# Mutating a helical minibinder against a Spo0A-type domain

A phenylalanine, one helical turn from a glutamate and an arginine, is the most distinctive residue of this site. The target is a sporulation initiation factor Spo0A C-terminal domain-containing protein from Fournierella sp. All structures and binding effects here come from models, and none is an experimental measurement.

Target: MNIEREIFEELNRLGVPANLRGRDYIETAIELLMNVPGMGQQITRKLYPSVAKQYDTTPNRAERAIRHAVEVSWERGDPDTLRAYFGHTVRPTIKPTNSEYLCMVARRLAMRIDEGEG

Starting binder, 92 residues: DRQDIIRYFYAFFFRFADDDEGSEFSRAIIRFFRNYMQFRRATFRLEDFMKQNRDNDDNREDLEELIEQLERRKRQLIEAIEELIEVLRRER

The binder's helix 2 runs past that phenylalanine, target Phe8, to the acidic Asp24, Glu27 and Glu31. Its helix 1 reaches target Leu32, Val36 and Lys46. Each design mutates the incumbent, the best binder so far, and is compared with it.

## Design 1: Arg7→Ile and Arg45→Lys

Predicted affinity falls sharply. In the incumbent, binder Arg7 on helix 1 only grazes target Asn35, while Arg45 on helix 2 rests against target Phe8 and Ala18. Lysine keeps the charge but lacks the flat guanidinium group that suits an aromatic neighbor. That may matter, though the variant has no reliable pose to inspect.

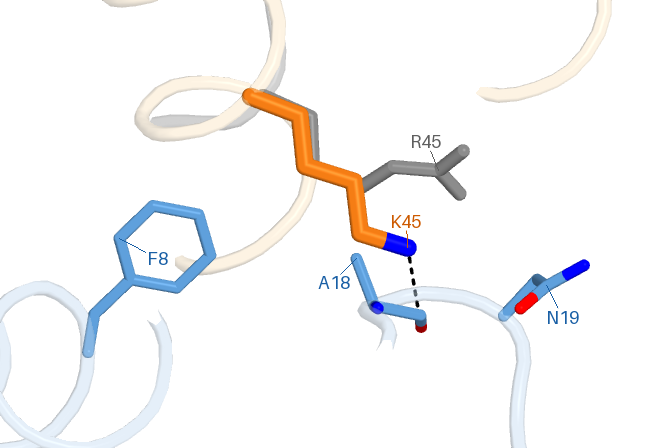
Arg45→Lys near target Phe8, Ala18 and Asn19, with the old side chain gray, the new one orange and target residues blue. Here and below, any dashes link polar atoms that lie close in one sampled model; the text counts only contacts that most of the models share.

## Design 2: Phe14→Met and Arg41→Lys

Computed binding goes down. Binder Phe14 lies against target Val36, Met39 and Lys46. Binder Arg41 forms salt bridges with target Asp24, Glu27 and Glu31 and hydrogen bonds to Thr28 and Tyr55. Lysine probably cannot span that network, but the pose is uncertain and either mutation could be responsible.

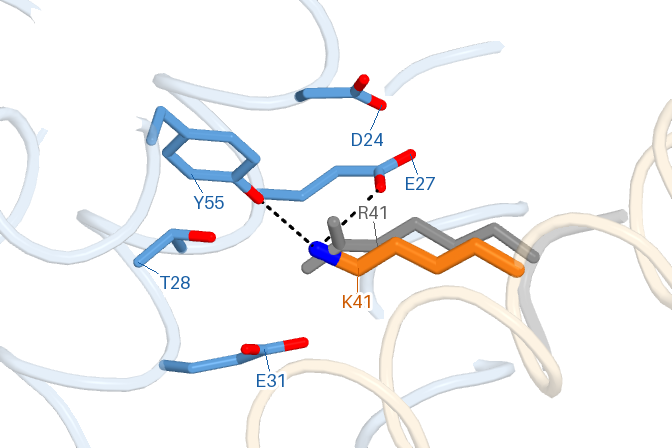
Arg41→Lys among target Asp24, Glu27, Thr28, Glu31 and Tyr55.

## Design 3: Phe33→Leu and Phe44→Arg

The result is a large fall in predicted affinity. On binder helix 2, Phe33 hardly reaches target Gln54, whereas Phe44 covers target Glu4, Arg5 and Phe8. Arginine would trade that ring for a positive charge beside target Arg5, a plausible cost, although the model settles on no placement.

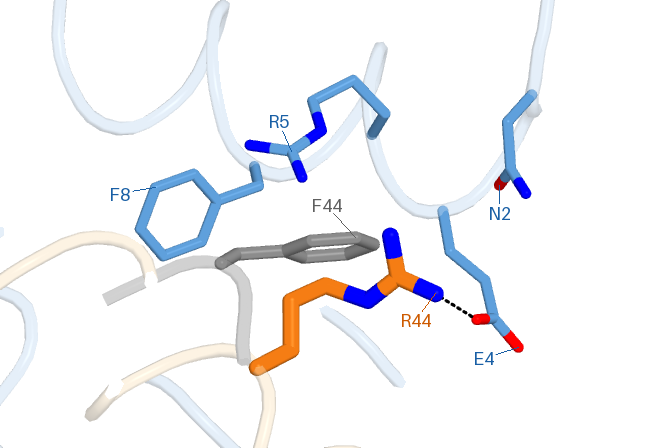
Phe44→Arg beside target Glu4, Arg5 and Phe8.

## Design 4: Arg7→Tyr and Asp48→Glu

Predicted affinity falls. Binder Asp48 pairs with target Arg5, and glutamate would hold the same charge farther out. Tyrosine brings a ring to binder position 7, at the edge of the interface. Without a dependable pose, contacts cannot explain the loss.

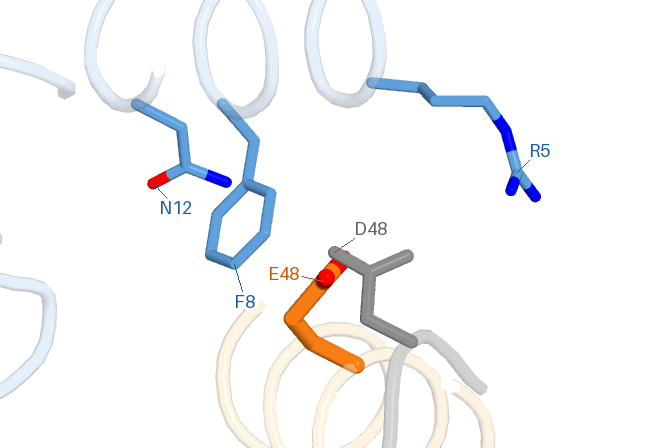
Asp48→Glu near target Arg5, Phe8 and Asn12.

## Design 5: Ile6→Met and Phe44→Ile

This pair lowers computed binding. Binder Ile6 and Phe44 both lean on target Glu4 in the incumbent. The replacements remain hydrophobic, but branched isoleucine may cover target Phe8 less well than a flat ring. The variant's position on the target is unresolved.

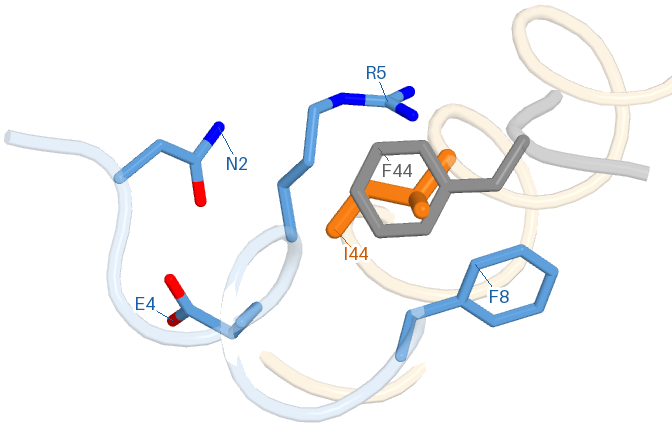
Phe44→Ile beside target Glu4, Arg5 and Phe8.

## Design 6: Phe13→Ser and Asp48→Glu

Computed binding goes down here too. Binder Phe13 contacts target Leu32 and Ser50, and a small polar serine would give up most of that nonpolar surface. No trustworthy pose emerges, and the accompanying glutamate could also disturb the salt bridge to target Arg5.

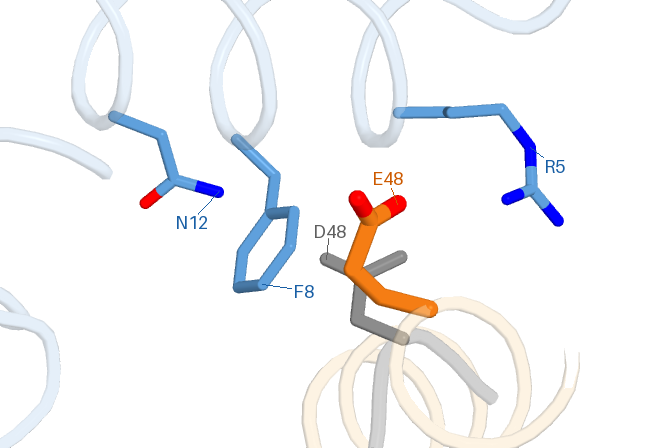
Asp48→Glu with target Arg5, Phe8 and Asn12.

## Design 7: Asp20→Leu and Arg41→Asn

Predicted affinity drops. Asp20, in a binder loop, brushes target Lys53, and leucine removes its complementary charge. Asparagine is neutral and probably too short to replace binder Arg41 among the target's acids. Both are inferences, since the model cannot place this variant reliably.

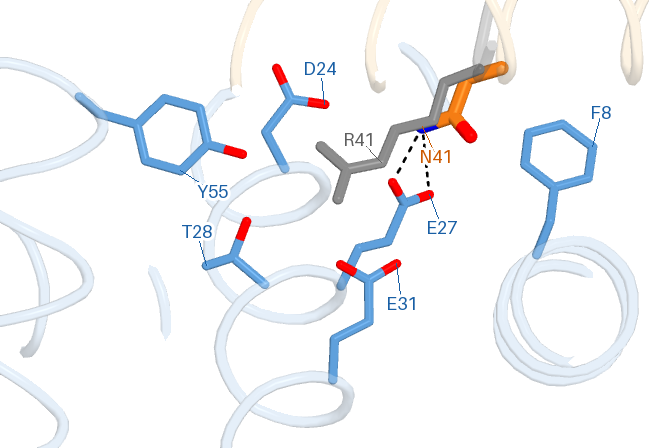
Arg41→Asn facing target Asp24, Glu27, Glu31 and Tyr55.

## Design 8: Phe14→Tyr and Arg41→Tyr

With the two tyrosines, computed binding goes down. One adds a hydroxyl to the ring that lay against target Val36 and Met39. The other cannot form binder Arg41's salt bridges. The pose is again uncertain, and the starting binder remains the incumbent.

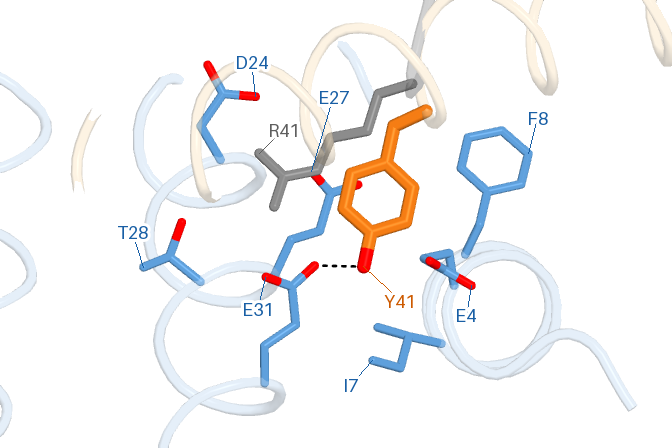
Arg41→Tyr near target Phe8, Asp24, Glu27 and Glu31.

## Design 9: Phe13→Ala and Asp20→Trp

Predicted affinity falls. Alanine, like serine, would leave little at binder position 13 to meet target Leu32 and Ser50. Tryptophan swaps the loop's negative charge near target Lys53 for bulk. There is no firm pose to separate these effects.

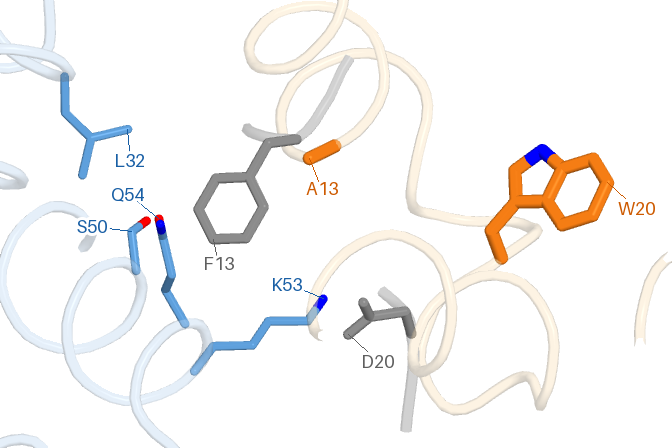
Phe13→Ala and Asp20→Trp near target Leu32, Ser50, Lys53 and Gln54.

## Design 10: Ala11→Gln and Phe14→Ala

Predicted affinity rises, and this design becomes the incumbent. Binder Ala11 had no stable contact, but Gln11 hydrogen bonds to the backbone of target Asn35 and lies against Val36. Binder Ala14 keeps Val36 while giving up the ring's packing with Met39 and Lys46.

Elsewhere, binder Arg2 gains a salt bridge to target Glu4 and binder Ala17 meets target Pro49, while binder Tyr10 and Arg41 lose their polar bonds to target Glu31. Helix 1 seems to reseat, perhaps helped by both the longer amide and the smaller neighbor.

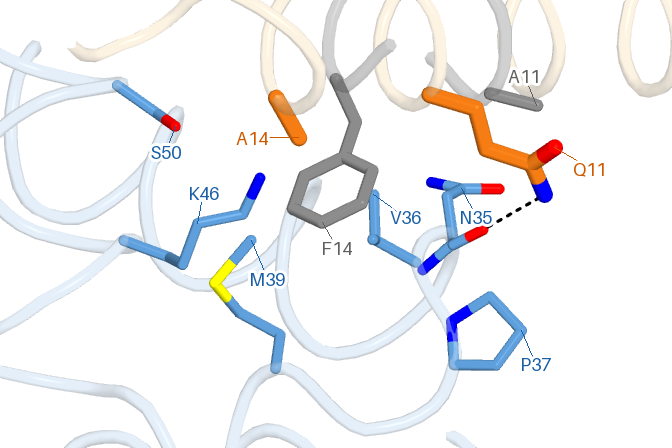
Phe14→Ala and Ala11→Gln beside target Asn35, Val36, Met39 and Lys46.

## Design 11: Phe16→Asn and Phe44→Met

Computed binding goes down from the new incumbent. Binder position 16 only skims target Lys53 with either side chain. Met44 still covers target Glu4, Arg5 and Phe8 but loses a backbone hydrogen bond to Arg5. Binder Tyr10 regains its bond to target Glu31, while binder Ile6, Ala17 and Ile30 each lose some packing. Flexible methionine may anchor the helix less well, though these mixed changes prove no cause.

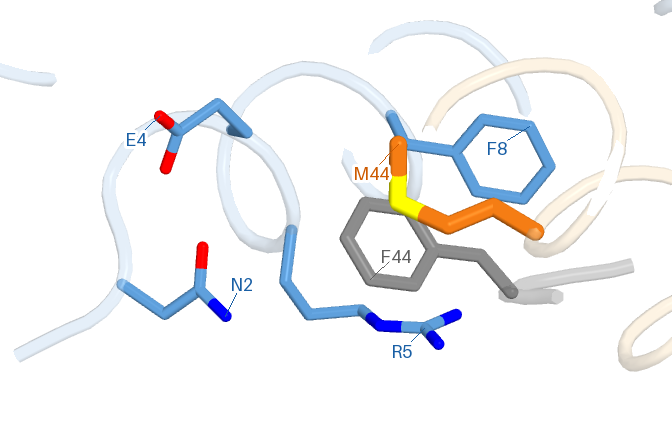
Phe44→Met against target Glu4, Arg5 and Phe8.

## Design 12: Ala17→Gly and Asp18→Glu

Predicted affinity falls. Binder Ala17's methyl sits against target Pro49 and Ser50, whereas Gly17 merely grazes Lys53. Binder Asp18's faint contact with target Arg45 and Pro49 disappears with glutamate. Binder Tyr10 also leaves target Asn35, and binder Asp19 loses a backbone hydrogen bond to target Lys53. Glycine plausibly costs both packing and helix stability.

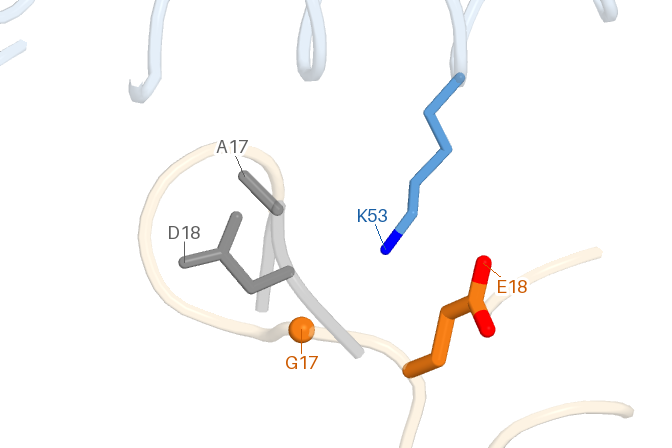
Ala17→Gly and Asp18→Glu near target Lys53, with the old binder laid onto the new pose.

## Design 13: Phe13→Leu and Phe16→Tyr

Computed binding goes up by a large margin, and both mutations join Gln11 and Ala14 in the incumbent. Binder Phe13 had come to rest on target Gln54, and Leu13 extends that contact to Ser50 and Lys53. Binder Tyr16 packs against target Lys53, which Phe16 scarcely reached. Binder Phe9 gains target Gln54, although Tyr10 loses target Asn35.

Lysine and glutamine have nonpolar stems beneath their polar tips. Leucine and tyrosine appear to fit these well together, but their separate contributions are unknown.

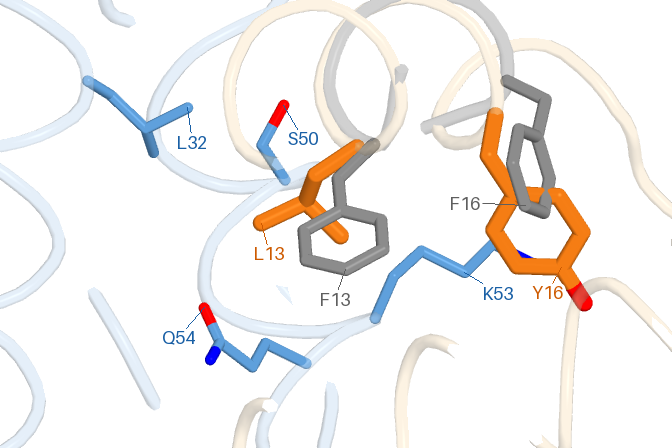
Phe13→Leu and Phe16→Tyr with target Leu32, Ser50, Lys53 and Gln54.

## Design 14: Asp20→Tyr and Arg40→Met

Predicted affinity falls steeply. Binder Arg40 hydrogen bonds to target Asn2, a role methionine cannot fill, and tyrosine removes the loop's acid near target Lys53. The model finds no convincing pose, and these modest contacts do not readily explain so large a loss.

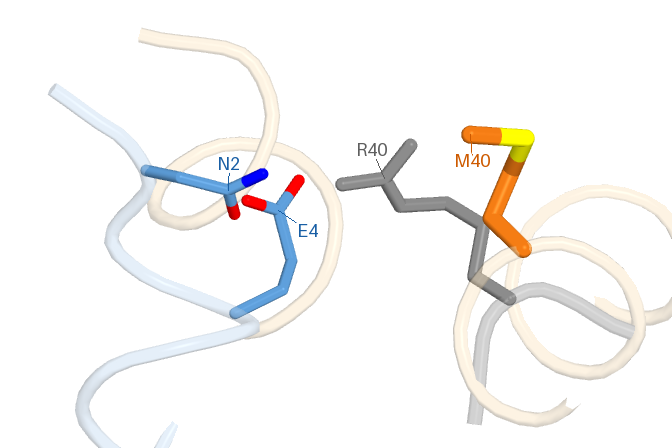
Arg40→Met near target Asn2 and Glu4, with the variant laid onto the earlier design's pose.

## Design 15: Asp18→Glu and Glu65→Gln

Computed binding is essentially unchanged, so the incumbent stays. Binder Asp18's salt bridge with target Lys46 becomes a packing contact with Glu18, and binder Ala14 loses its backbone hydrogen bond to that lysine. Position 65, on binder helix 3, has no lasting target contact either way. This edge seems tolerant, which points toward glycine as the likelier problem in design 12.

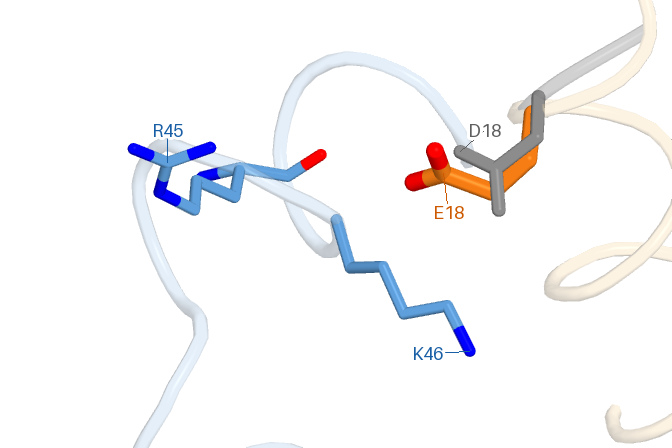
Asp18→Glu beside target Arg45 and Lys46.

## Design 16: Ile30→Tyr and Arg73→Lys

A large fall in predicted affinity follows. Binder Ile30, on helix 2, nestles against target Lys53 and Gln54. Tyr30 keeps Lys53 and hydrogen bonds to its backbone, but loses Gln54. On binder helix 3, Lys73 drops arginine's faint contact with target Asp24.

New contacts appear, including salt bridges from binder Asp20 to target Lys53 and binder Arg45 to target Asp24. However, binder Arg34 stops packing against target Tyr55, and binder Gln38 loses its bond to Asp24. The larger ring may push helix 2 out of position.

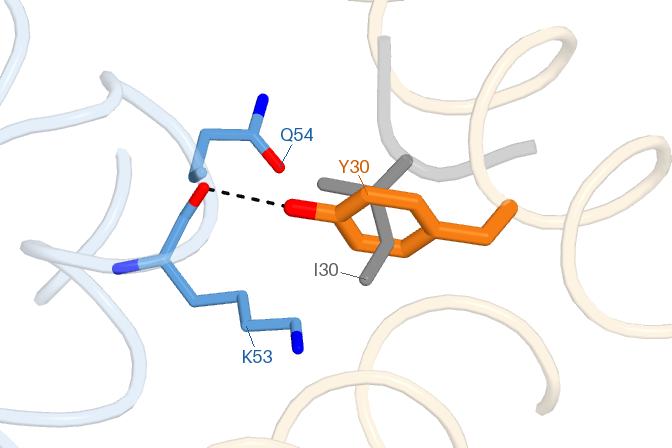
Ile30→Tyr beside target Lys53 and Gln54.

## The final binder

Design 13 is the best overall, carrying Ala11→Gln, Phe13→Leu, Phe14→Ala and Phe16→Tyr. Its predicted affinity is far above the start's, and its interface is modelled with confidence.

Final binder: DRQDIIRYFYQFLARYADDDEGSEFSRAIIRFFRNYMQFRRATFRLEDFMKQNRDNDDNREDLEELIEQLERRKRQLIEAIEELIEVLRRER

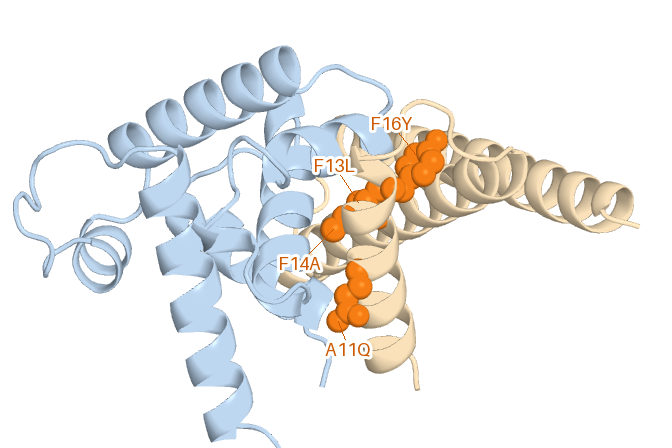
The final complex, target pale blue and binder pale orange, with side chains that differ from the start as orange spheres.

## What this target wants

On binder helix 2, the predictions favor retaining Phe44 against target Phe8, Arg41 at target Asp24, Glu27 and Tyr55, and compact Ile30 against target Lys53 and Gln54. Binder Arg40, Arg45 and Asp48 support these at target Asn2, Phe8 and Arg5, respectively.

On binder helix 1, they favor Gln11 reaching the backbone of target Asn35, paired with a small Ala14 at Val36. Binder Leu13 and Tyr16 suit the surface around target Lys53, and binder Ala17 supplies a methyl for target Pro49 and Ser50. Either acid seems acceptable at binder position 18.

The predictions discourage replacing binder Arg41 or Phe44, shrinking position 13 to serine or alanine, putting glycine at 17 or tyrosine at 30, and exchanging Asp20 for a bulky uncharged residue. Every mutation comes paired with another, so these preferences remain inferences.